# Designing a minibinder against mitochondrial inner membrane protease subunit 2

The target is mitochondrial inner membrane protease subunit 2 from Sordariomycetes.

Target sequence: MAVRSVWNRVRINQRWRAFGDFSFYMFYFATWIPVVVMLKSYVGEVVSINGPSMYPYLNSDKDSSLRRDLVWSYKFRPQEGLARGMIITFWSPLDPEKVVVKRIIGLEGDIIRTREPYPARTVQVPVGHIWVEGDGAARDTLDSETYGPISTGLVIGKATHILWPLHKAGRIKWWEYAGKFRNPEGRMQ

Starting binder: QERLERELEKERKARRVLEIEKRMARESNREMRKPVGSPRAEEERGRRFQRIHLRAYKEFQADQQ

A model of the two together, with the target as the first chain:
């Protein structure tokens, strides 16, 4: 009992009475700044998902909600370990100020059967590039069907978790993606 | 006869698209080889990738005319 009482008094009094102790806490926080900067560089960020391009997987309540889905974008080595089915964040190739979210449909070397409006019927994804598409209707998405394969250098991060809304919160299970990949082996089934 | 001409036009269009894609890929991969050591440099590189892709897309649209 006495130990807890003394401990509380020391903490409260030091906070209110010593601006010299303020300088000590400033130094203490300053030693953590490089750690925080490094974590932000490696860990990731929360991204708000706009628009219908990933409907119904993301923004499934887009018509009835003032809130958009929030996802965690993991930014550690974003060009490595890319797999078909992953959802990624990347710089928009059409708008320099936009970050977009799409699903990887093809990796480098894959031959993809395209749809409108892409002019060629098939495309082989070049080395260092990926083919991305939204989950929504083709009319609602601006993806590789519009601008072609994108360089992996545009990739900012991997969408790993849904943070909001809570009924959808959890890990994004890209390995369970049941959509059809349009490659030469699979045809368009 | 007209069917043959349509098939030739499709092939020409596909070849032009392939050439645009190859050039874009070479430029992007060249940028990818450059070392990047900071978040600011990585953002600047991302903008260069965007310019490369936008140029290729504008060529696509021009070729559709």
């Amino acid at each position: 009992m006495a130990v807890r009482s003394v401990w509380n008094r020391v903490r409260i009094n030091q906070r209110w009475r010593a601006f010299g102790d303020f300088s000590f806490y400033m130094f203490y926080f300053a030693t953590w700044i490089p750690v925080v900067v490094m974590l932000k560089s490696y860990v990731g960020e929360v991204v708000s998902i706009n628009g219908p391009s990933m409907y119904p997987y993301l923004n499934s309540d887009k018509d009835s909600s003032l809130r958009r889905d929030l996802v965690w974008s993991y930014k550690f080595r974003p060009q490595e370990g890319l797999a078909r089915g992953m959802i990624i964040t990347f710089w928009s190739p059409l708008d320099p100020e936009k970050v977009v979210v799409k699903r990887i449909i093809g990796l480098e070397g894959d031959i993809i059967r395209t749809r409108e409006p892409y002019p060629a019927r098939t495309v082989q994804v070049p080395v260092g590039h990926i083919w991305v598409e939204g989950d929504g209707a083709a009319r609602d998405t601006l993806d590789s069907e519009t601008y072609g394969p994108i360089s992996t250098g545009l990739v900012i991060g991997k969408a790993t978790h849904i943070l909001w809304p809570l009924h959808k919160a959890g890990r994004i299970k890209w390995w369970e993606y049941a959509g059809k990949f349009r490659n030469p082996e699979g045809r368009m089934q | 006869q007209e069917r043959l001409e349509r098939e030739l036009e499709k092939e020409r269009k596909a070849r032009r698209v392939l050439e645009i894609e190859k050039r874009m890929a070479r430029e992007s991969n060249r940028e990818m080889r450059k070392p990047v050591g900071s978040p600011r440099a990585e953002e600047e590189r991302g903008r260069r990738f965007q310019r490369i892709h936008l140029r290729a897309y504008k060529e696509f649209q021009a070729d559709q005319q």

All structures and effects described here are a model's predictions, and none has been verified by experiment.

## The middle of the binder's second helix

According to the model, mutating histidine 53 to leucine probably lowers affinity. Neither this mutant nor the starting binder can be placed reliably on the target, so contacts offer no explanation. The starting binder remains our working design.

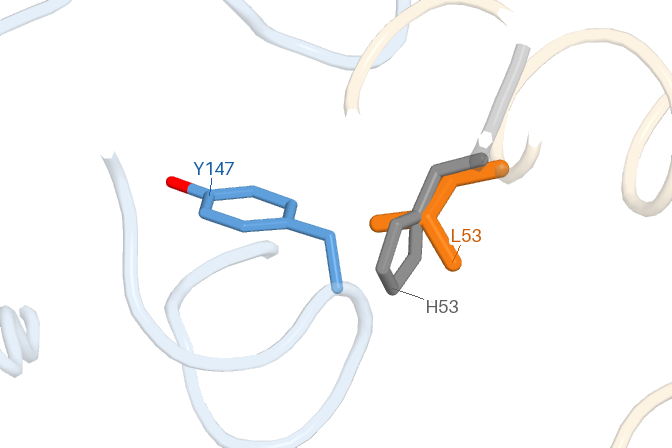
Histidine 53 to leucine near the target's Tyr147, with the old binder laid onto the new pose, the old side chain gray, the new one orange and the target blue. In every panel, a dashed line is a polar contact in that particular model; only those that persist from model to model count as bonds in the text.

The glycine 46 to arginine mutant is predicted to be a stronger binder than the working design. The complex now has a well-defined arrangement, in which Arg46 lies against the target's Trp91 and hydrogen-bonds to the backbone of its Pro96. Arginine probably helps by supplying a side chain where there was none, and by favoring a helix more than glycine does. We keep it.

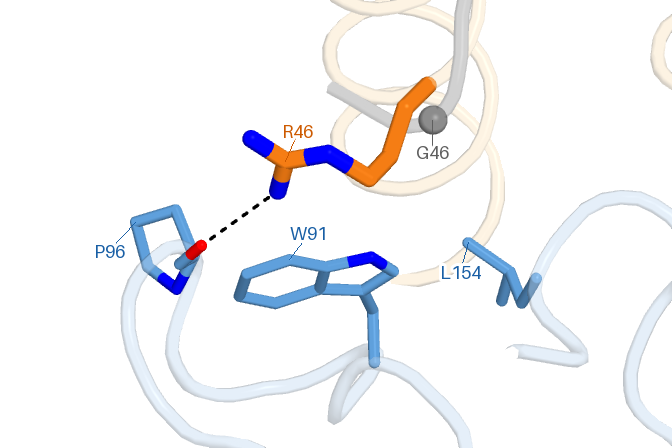
Glycine 46 to arginine, with the target's Trp91, Pro96 and Leu154.

Carrying asparagine 29 to alanine, histidine 53 to phenylalanine and tyrosine 57 to glutamine, the binder is expected to attach far less firmly. In the working design, Asn29 and His53 hydrogen-bond to the target's backbone at Val127 and Ser151 respectively, while Tyr57 rests on its Leu94, Thr146 and Tyr147. The mutant has no dependable placement, and this comparison cannot divide the blame among its mutations.

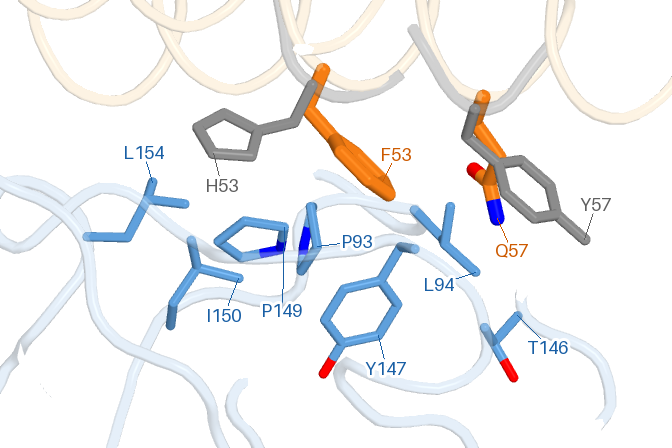
Histidine 53 to phenylalanine and tyrosine 57 to glutamine, overlaid on the earlier pose near the target's Pro93, Leu94 and Tyr147.

## The end of the first helix

Mutating methionine 32 to asparagine probably reduces affinity, the model suggests. Met32 sits against the target's Gly153, which the shorter, polar asparagine only grazes. The binder's Arg47 also loses a hydrogen bond to the backbone of target Pro96, so the cost may not be purely local.

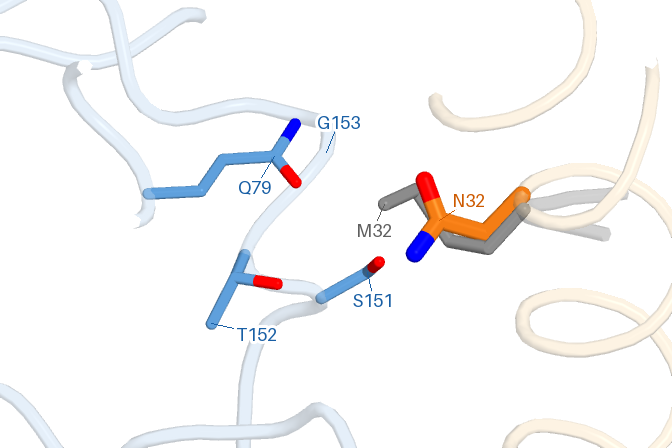
Methionine 32 to asparagine, with the target's Gln79, Thr152 and Gly153.

The asparagine 29 to threonine mutant is a weaker predicted binder than the working design. The hydrogen bond to the target's Val127 backbone gives way to a glancing contact. Threonine can form hydrogen bonds too, but its hydroxyl probably lacks the reach of the amide.

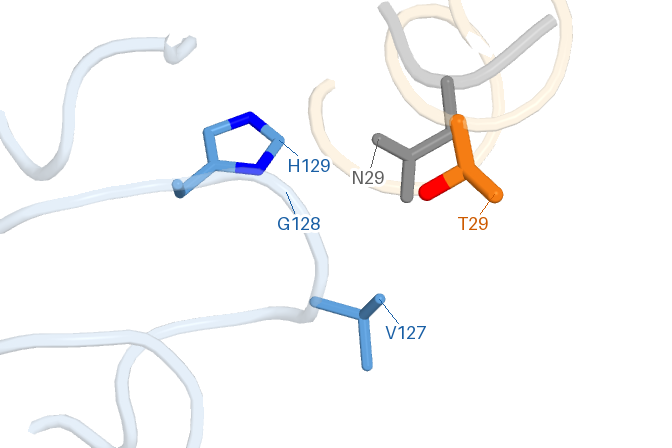
Asparagine 29 to threonine, with the target's Val127, Gly128 and His129.

With alanine 25 changed to asparagine, the binder is predicted to hold on much less firmly. Ala25 fits against the target's Pro126, whereas the mutant cannot be positioned with confidence. A larger, polar group may be hard to accommodate so near the proline ring.

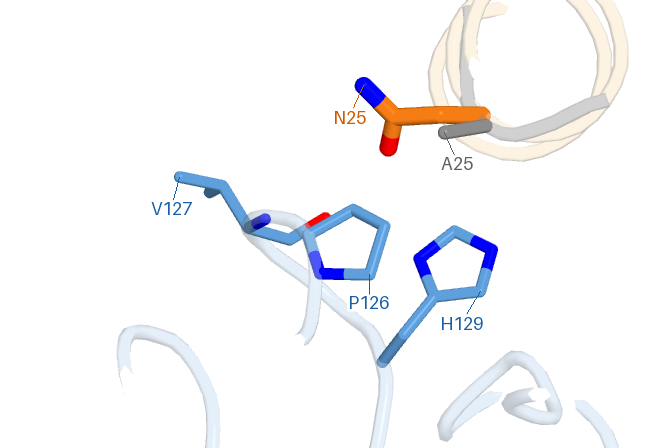
Alanine 25 to asparagine, with the target's Pro126, Val127 and His129.

## Around the target's Tyr147, Tyr118 and Pro119

In the model, tyrosine 57 to tryptophan probably lowers affinity. Both rings meet the target's Leu94, Thr146 and Tyr147, so the extra bulk finds no new partner. Meanwhile the binder's Arg47 loses its hydrogen bond to the backbone of target Pro96, perhaps because the helix shifts.

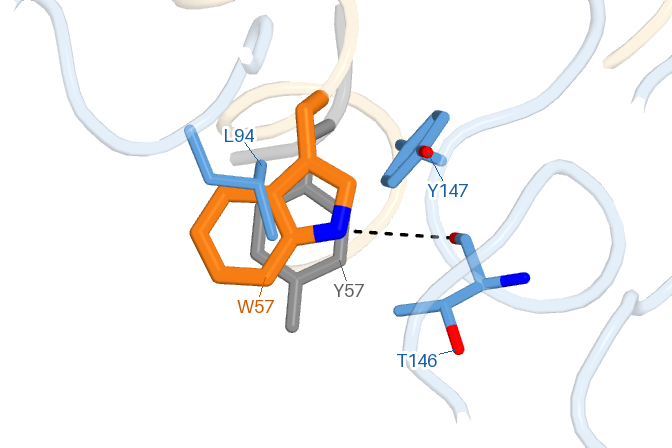
Tyrosine 57 to tryptophan, with the target's Leu94, Thr146 and Tyr147.

The aspartate 63 to valine mutant is computed to be a far stronger binder than the working design. Asp63 has no lasting contact with the target, but Val63 meets its Pro119, and the binder's Phe60 gains contact with target Tyr147. A nonpolar side chain plausibly suits the proline ring better than a carboxylate, which prefers water. Val63 joins Arg46 in the working design.

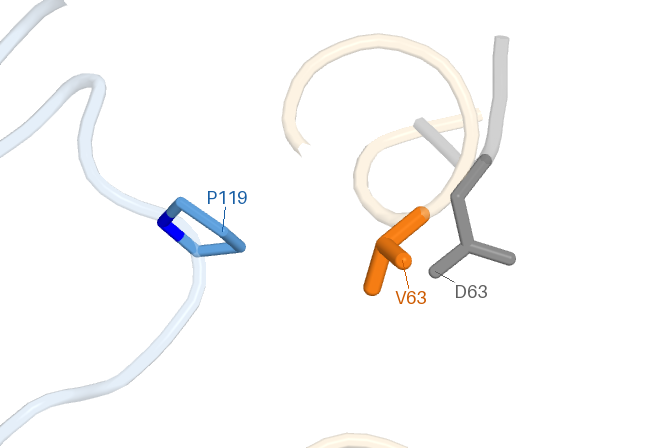
Aspartate 63 to valine, with the target's Pro119.

Carrying glutamate 21 to aspartate, the binder is expected to attach less firmly. Both acids hydrogen-bond to the target's Tyr118, so the contacts do not explain the difference. The shorter side chain may make that bond with poorer geometry.

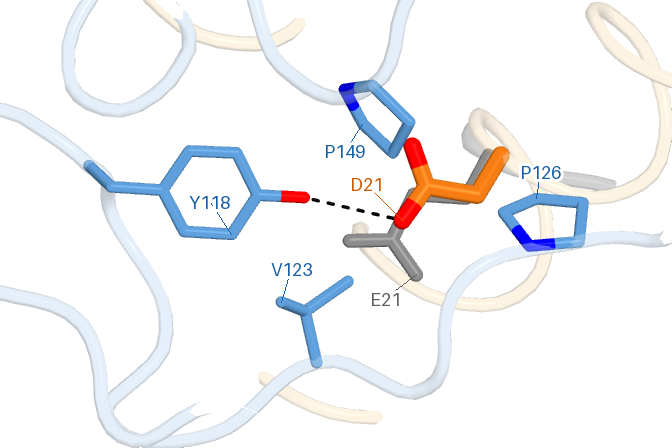
Glutamate 21 to aspartate, with the target's Tyr118, Val123, Pro126 and Pro149.

By the model's estimate, tyrosine 57 to isoleucine probably weakens binding. Isoleucine still touches the target's Leu94 and Tyr147 but misses Thr146. Since the larger tryptophan also falls short, tyrosine's particular shape, or its hydroxyl, seems to matter more than nonpolar bulk.

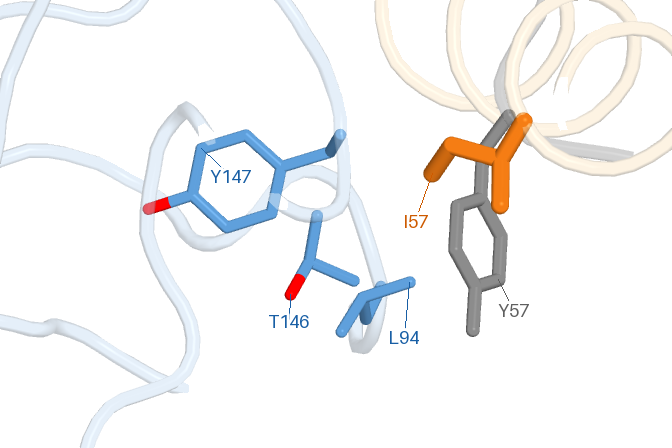
Tyrosine 57 to isoleucine, with the target's Leu94, Thr146 and Tyr147.

The mutant combining asparagine 29 to tryptophan, histidine 53 to leucine and glutamine 64 to tryptophan is predicted to be a much weaker binder. The original residues hydrogen-bond to the target's backbone at Val127, Ser151 and Pro117 respectively, and without them the binder's position becomes uncertain. Losing these polar anchors is a plausible cause, though none is tested separately here.

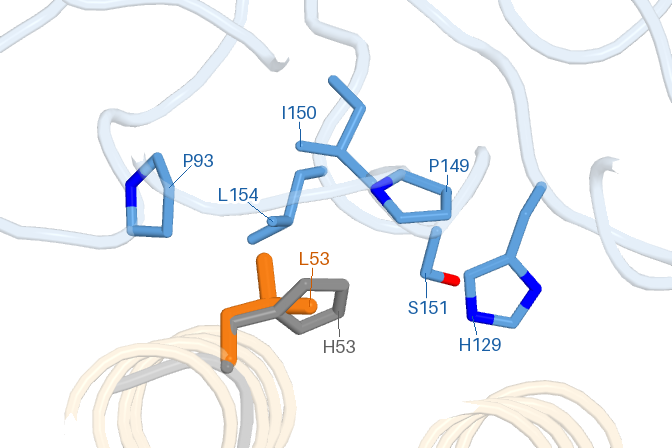
Histidine 53 to leucine, overlaid on the earlier pose near the target's Pro93, Ile150, Ser151 and Leu154.

With glutamate 21 to tryptophan, leucine 54 to valine and tyrosine 57 to serine, the binder is expected to grip far less firmly. Trp21 retains the hydrogen bond to target Tyr118 and adds contact with target residues Tyr147 to Pro149, while Val54 still meets target Leu94. Ser57, however, gives up the target's Leu94 and Thr146, and among other shifts the binder's His53 leaves target Ile150. Removing the tyrosine ring may outweigh the gains, but the three effects cannot be separated.

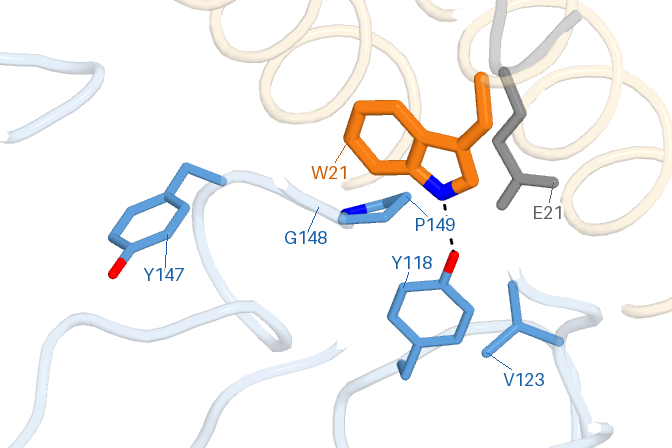
Glutamate 21 to tryptophan, with the target's Tyr118, Tyr147, Gly148 and Pro149.

Per the model, valine 17 to methionine probably lowers affinity sharply. Val17 nestles against the target's Tyr118, Pro119 and Ala120, and methionine loses the last of these. The binder's Phe60 and Val63 also part from Pro119, suggesting that the longer side chain disturbs how both helices meet this loop.

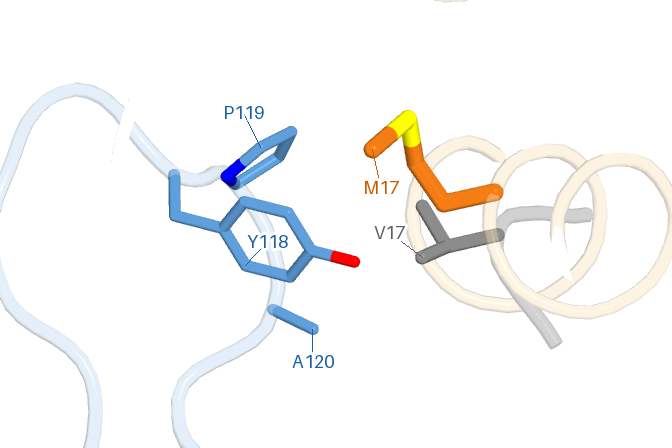
Valine 17 to methionine, with the target's Tyr118, Pro119 and Ala120.

## Around the target's Leu94 and Ser151

The leucine 54 to phenylalanine mutant is about level with the working design in predicted binding. Either side chain rests on the target's Leu94, which suggests some tolerance for size. A salt bridge from the binder's Arg47 to target Glu97 disappears without an evident net cost. We retain Leu54.

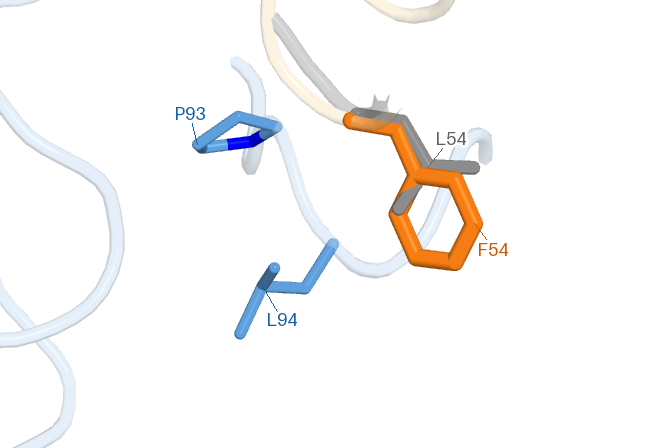
Leucine 54 to phenylalanine, with the target's Pro93 and Leu94.

Carrying serine 28 to alanine, the binder is expected to attach about as firmly as before. Both residues merely brush the target's His129 and Ser151, so the hydroxyl probably contributes little. Ser28 stays.

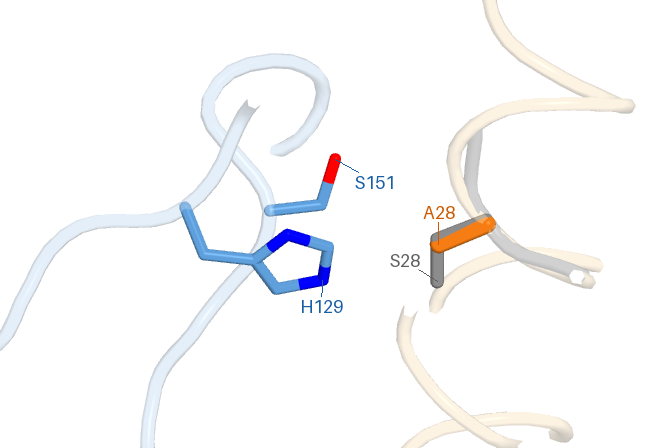
Serine 28 to alanine, with the target's His129 and Ser151.

On its own, histidine 53 to phenylalanine probably causes a large drop in modelled affinity. His53 sits among the target's Pro93, Ile150, Ser151 and Leu154 and hydrogen-bonds to the Ser151 backbone. Phenylalanine's ring cannot make that bond, which may be why the mutant has no reliable placement. This mutation could by itself account for the result of the earlier triple mutant containing it.

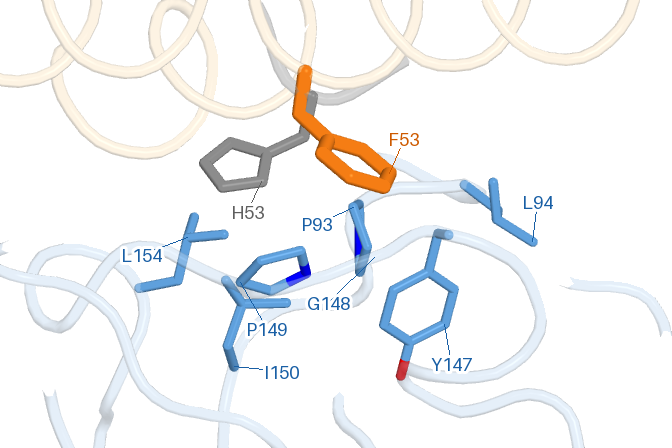
Histidine 53 to phenylalanine, overlaid on the earlier pose near the target's Pro93, Ile150 and Leu154.

## Nonpolar contacts at the target's Leu154, Pro119 and Pro126

The mutant with phenylalanine 49 to isoleucine, lysine 58 to leucine and phenylalanine 60 to isoleucine is a stronger predicted binder than the working design. Ile49 keeps the target's Leu154 but drops Ser151 and Gly153, and Ile60 keeps its Pro119 but drops Tyr118 and Tyr147. Position 58 makes no consistent contact either way.

The first helix adjusts too: Glu21 now also lies against target Tyr118, and Met24 trades target Pro149 for His129. Smaller side chains may let the helices settle better, but the contacts give no clear explanation and no single mutation can take the credit. We keep all three.

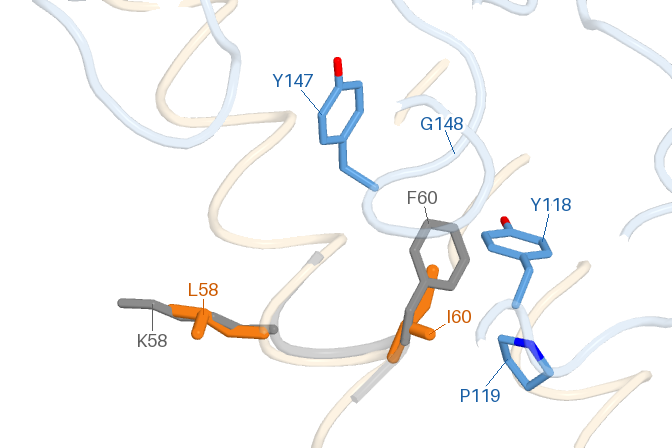
Phenylalanine 60 to isoleucine and lysine 58 to leucine, with the target's Tyr118, Pro119 and Tyr147.

The model indicates that alanine 25 to glutamine probably lowers affinity. Glutamine keeps the contact with target Pro126 and adds His129, so lost contact at this position is not the explanation. As with asparagine, fitting an amide here may cost more than it returns. Ala25 stays.

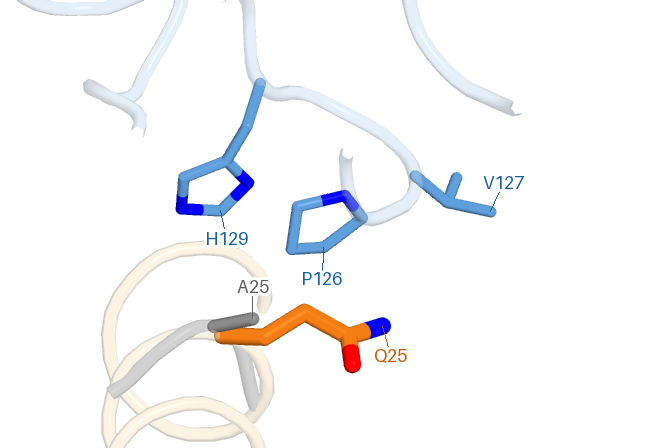
Alanine 25 to glutamine, with the target's Pro126, Val127 and His129.

## The interface as a whole

The best design carries glycine 46 to arginine, phenylalanine 49 to isoleucine, lysine 58 to leucine, phenylalanine 60 to isoleucine and aspartate 63 to valine. It has a confidently modelled interface and is predicted to bind far better than the starting binder.

Final binder: QERLERELEKERKARRVLEIEKRMARESNREMRKPVGSPRAEEERRRRIQRIHLRAYLEIQAVQQ

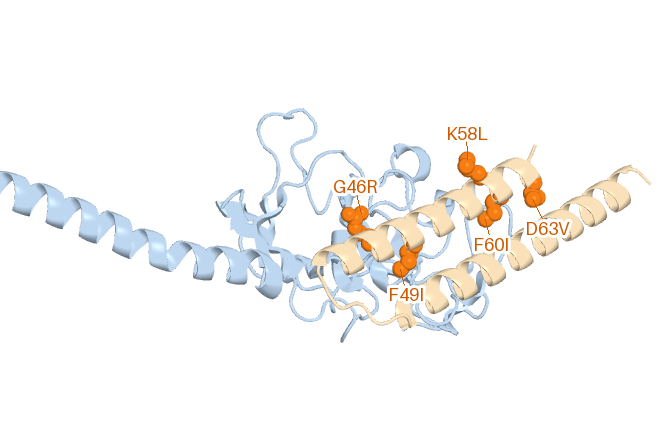
The final complex, with the target pale blue, the binder pale orange and side chains that differ from the start as orange spheres.

The predictions favor two helices that cover the target's loops with nonpolar contacts and hydrogen-bond to their backbone. The binder's Asn29, Arg46, Gln50, His53 and Gln64 supply those bonds, to target Val127, Pro96, Ser92, Ser151 and Pro117 respectively. Single mutations support the choices at 29, 46 and 53, as well as glutamate at 21 for reaching target Tyr118.

For packing, they favor the binder's compact Val17 and Ala25, the longer Met32, and Tyr57 spanning the target's Leu94, Thr146 and Tyr147. Valine is much preferred to aspartate at 63, although its contact with target Pro119 is not prominent in the final complex. Ile49, Leu58 and Ile60 are supported only as a set. Position 54 accepts leucine or phenylalanine, and 28 serine or alanine.

The predictions argue against enlarging binder positions 17 or 25, shortening 21, 29 or 32, replacing Tyr57, or exchanging His53 for a purely nonpolar residue.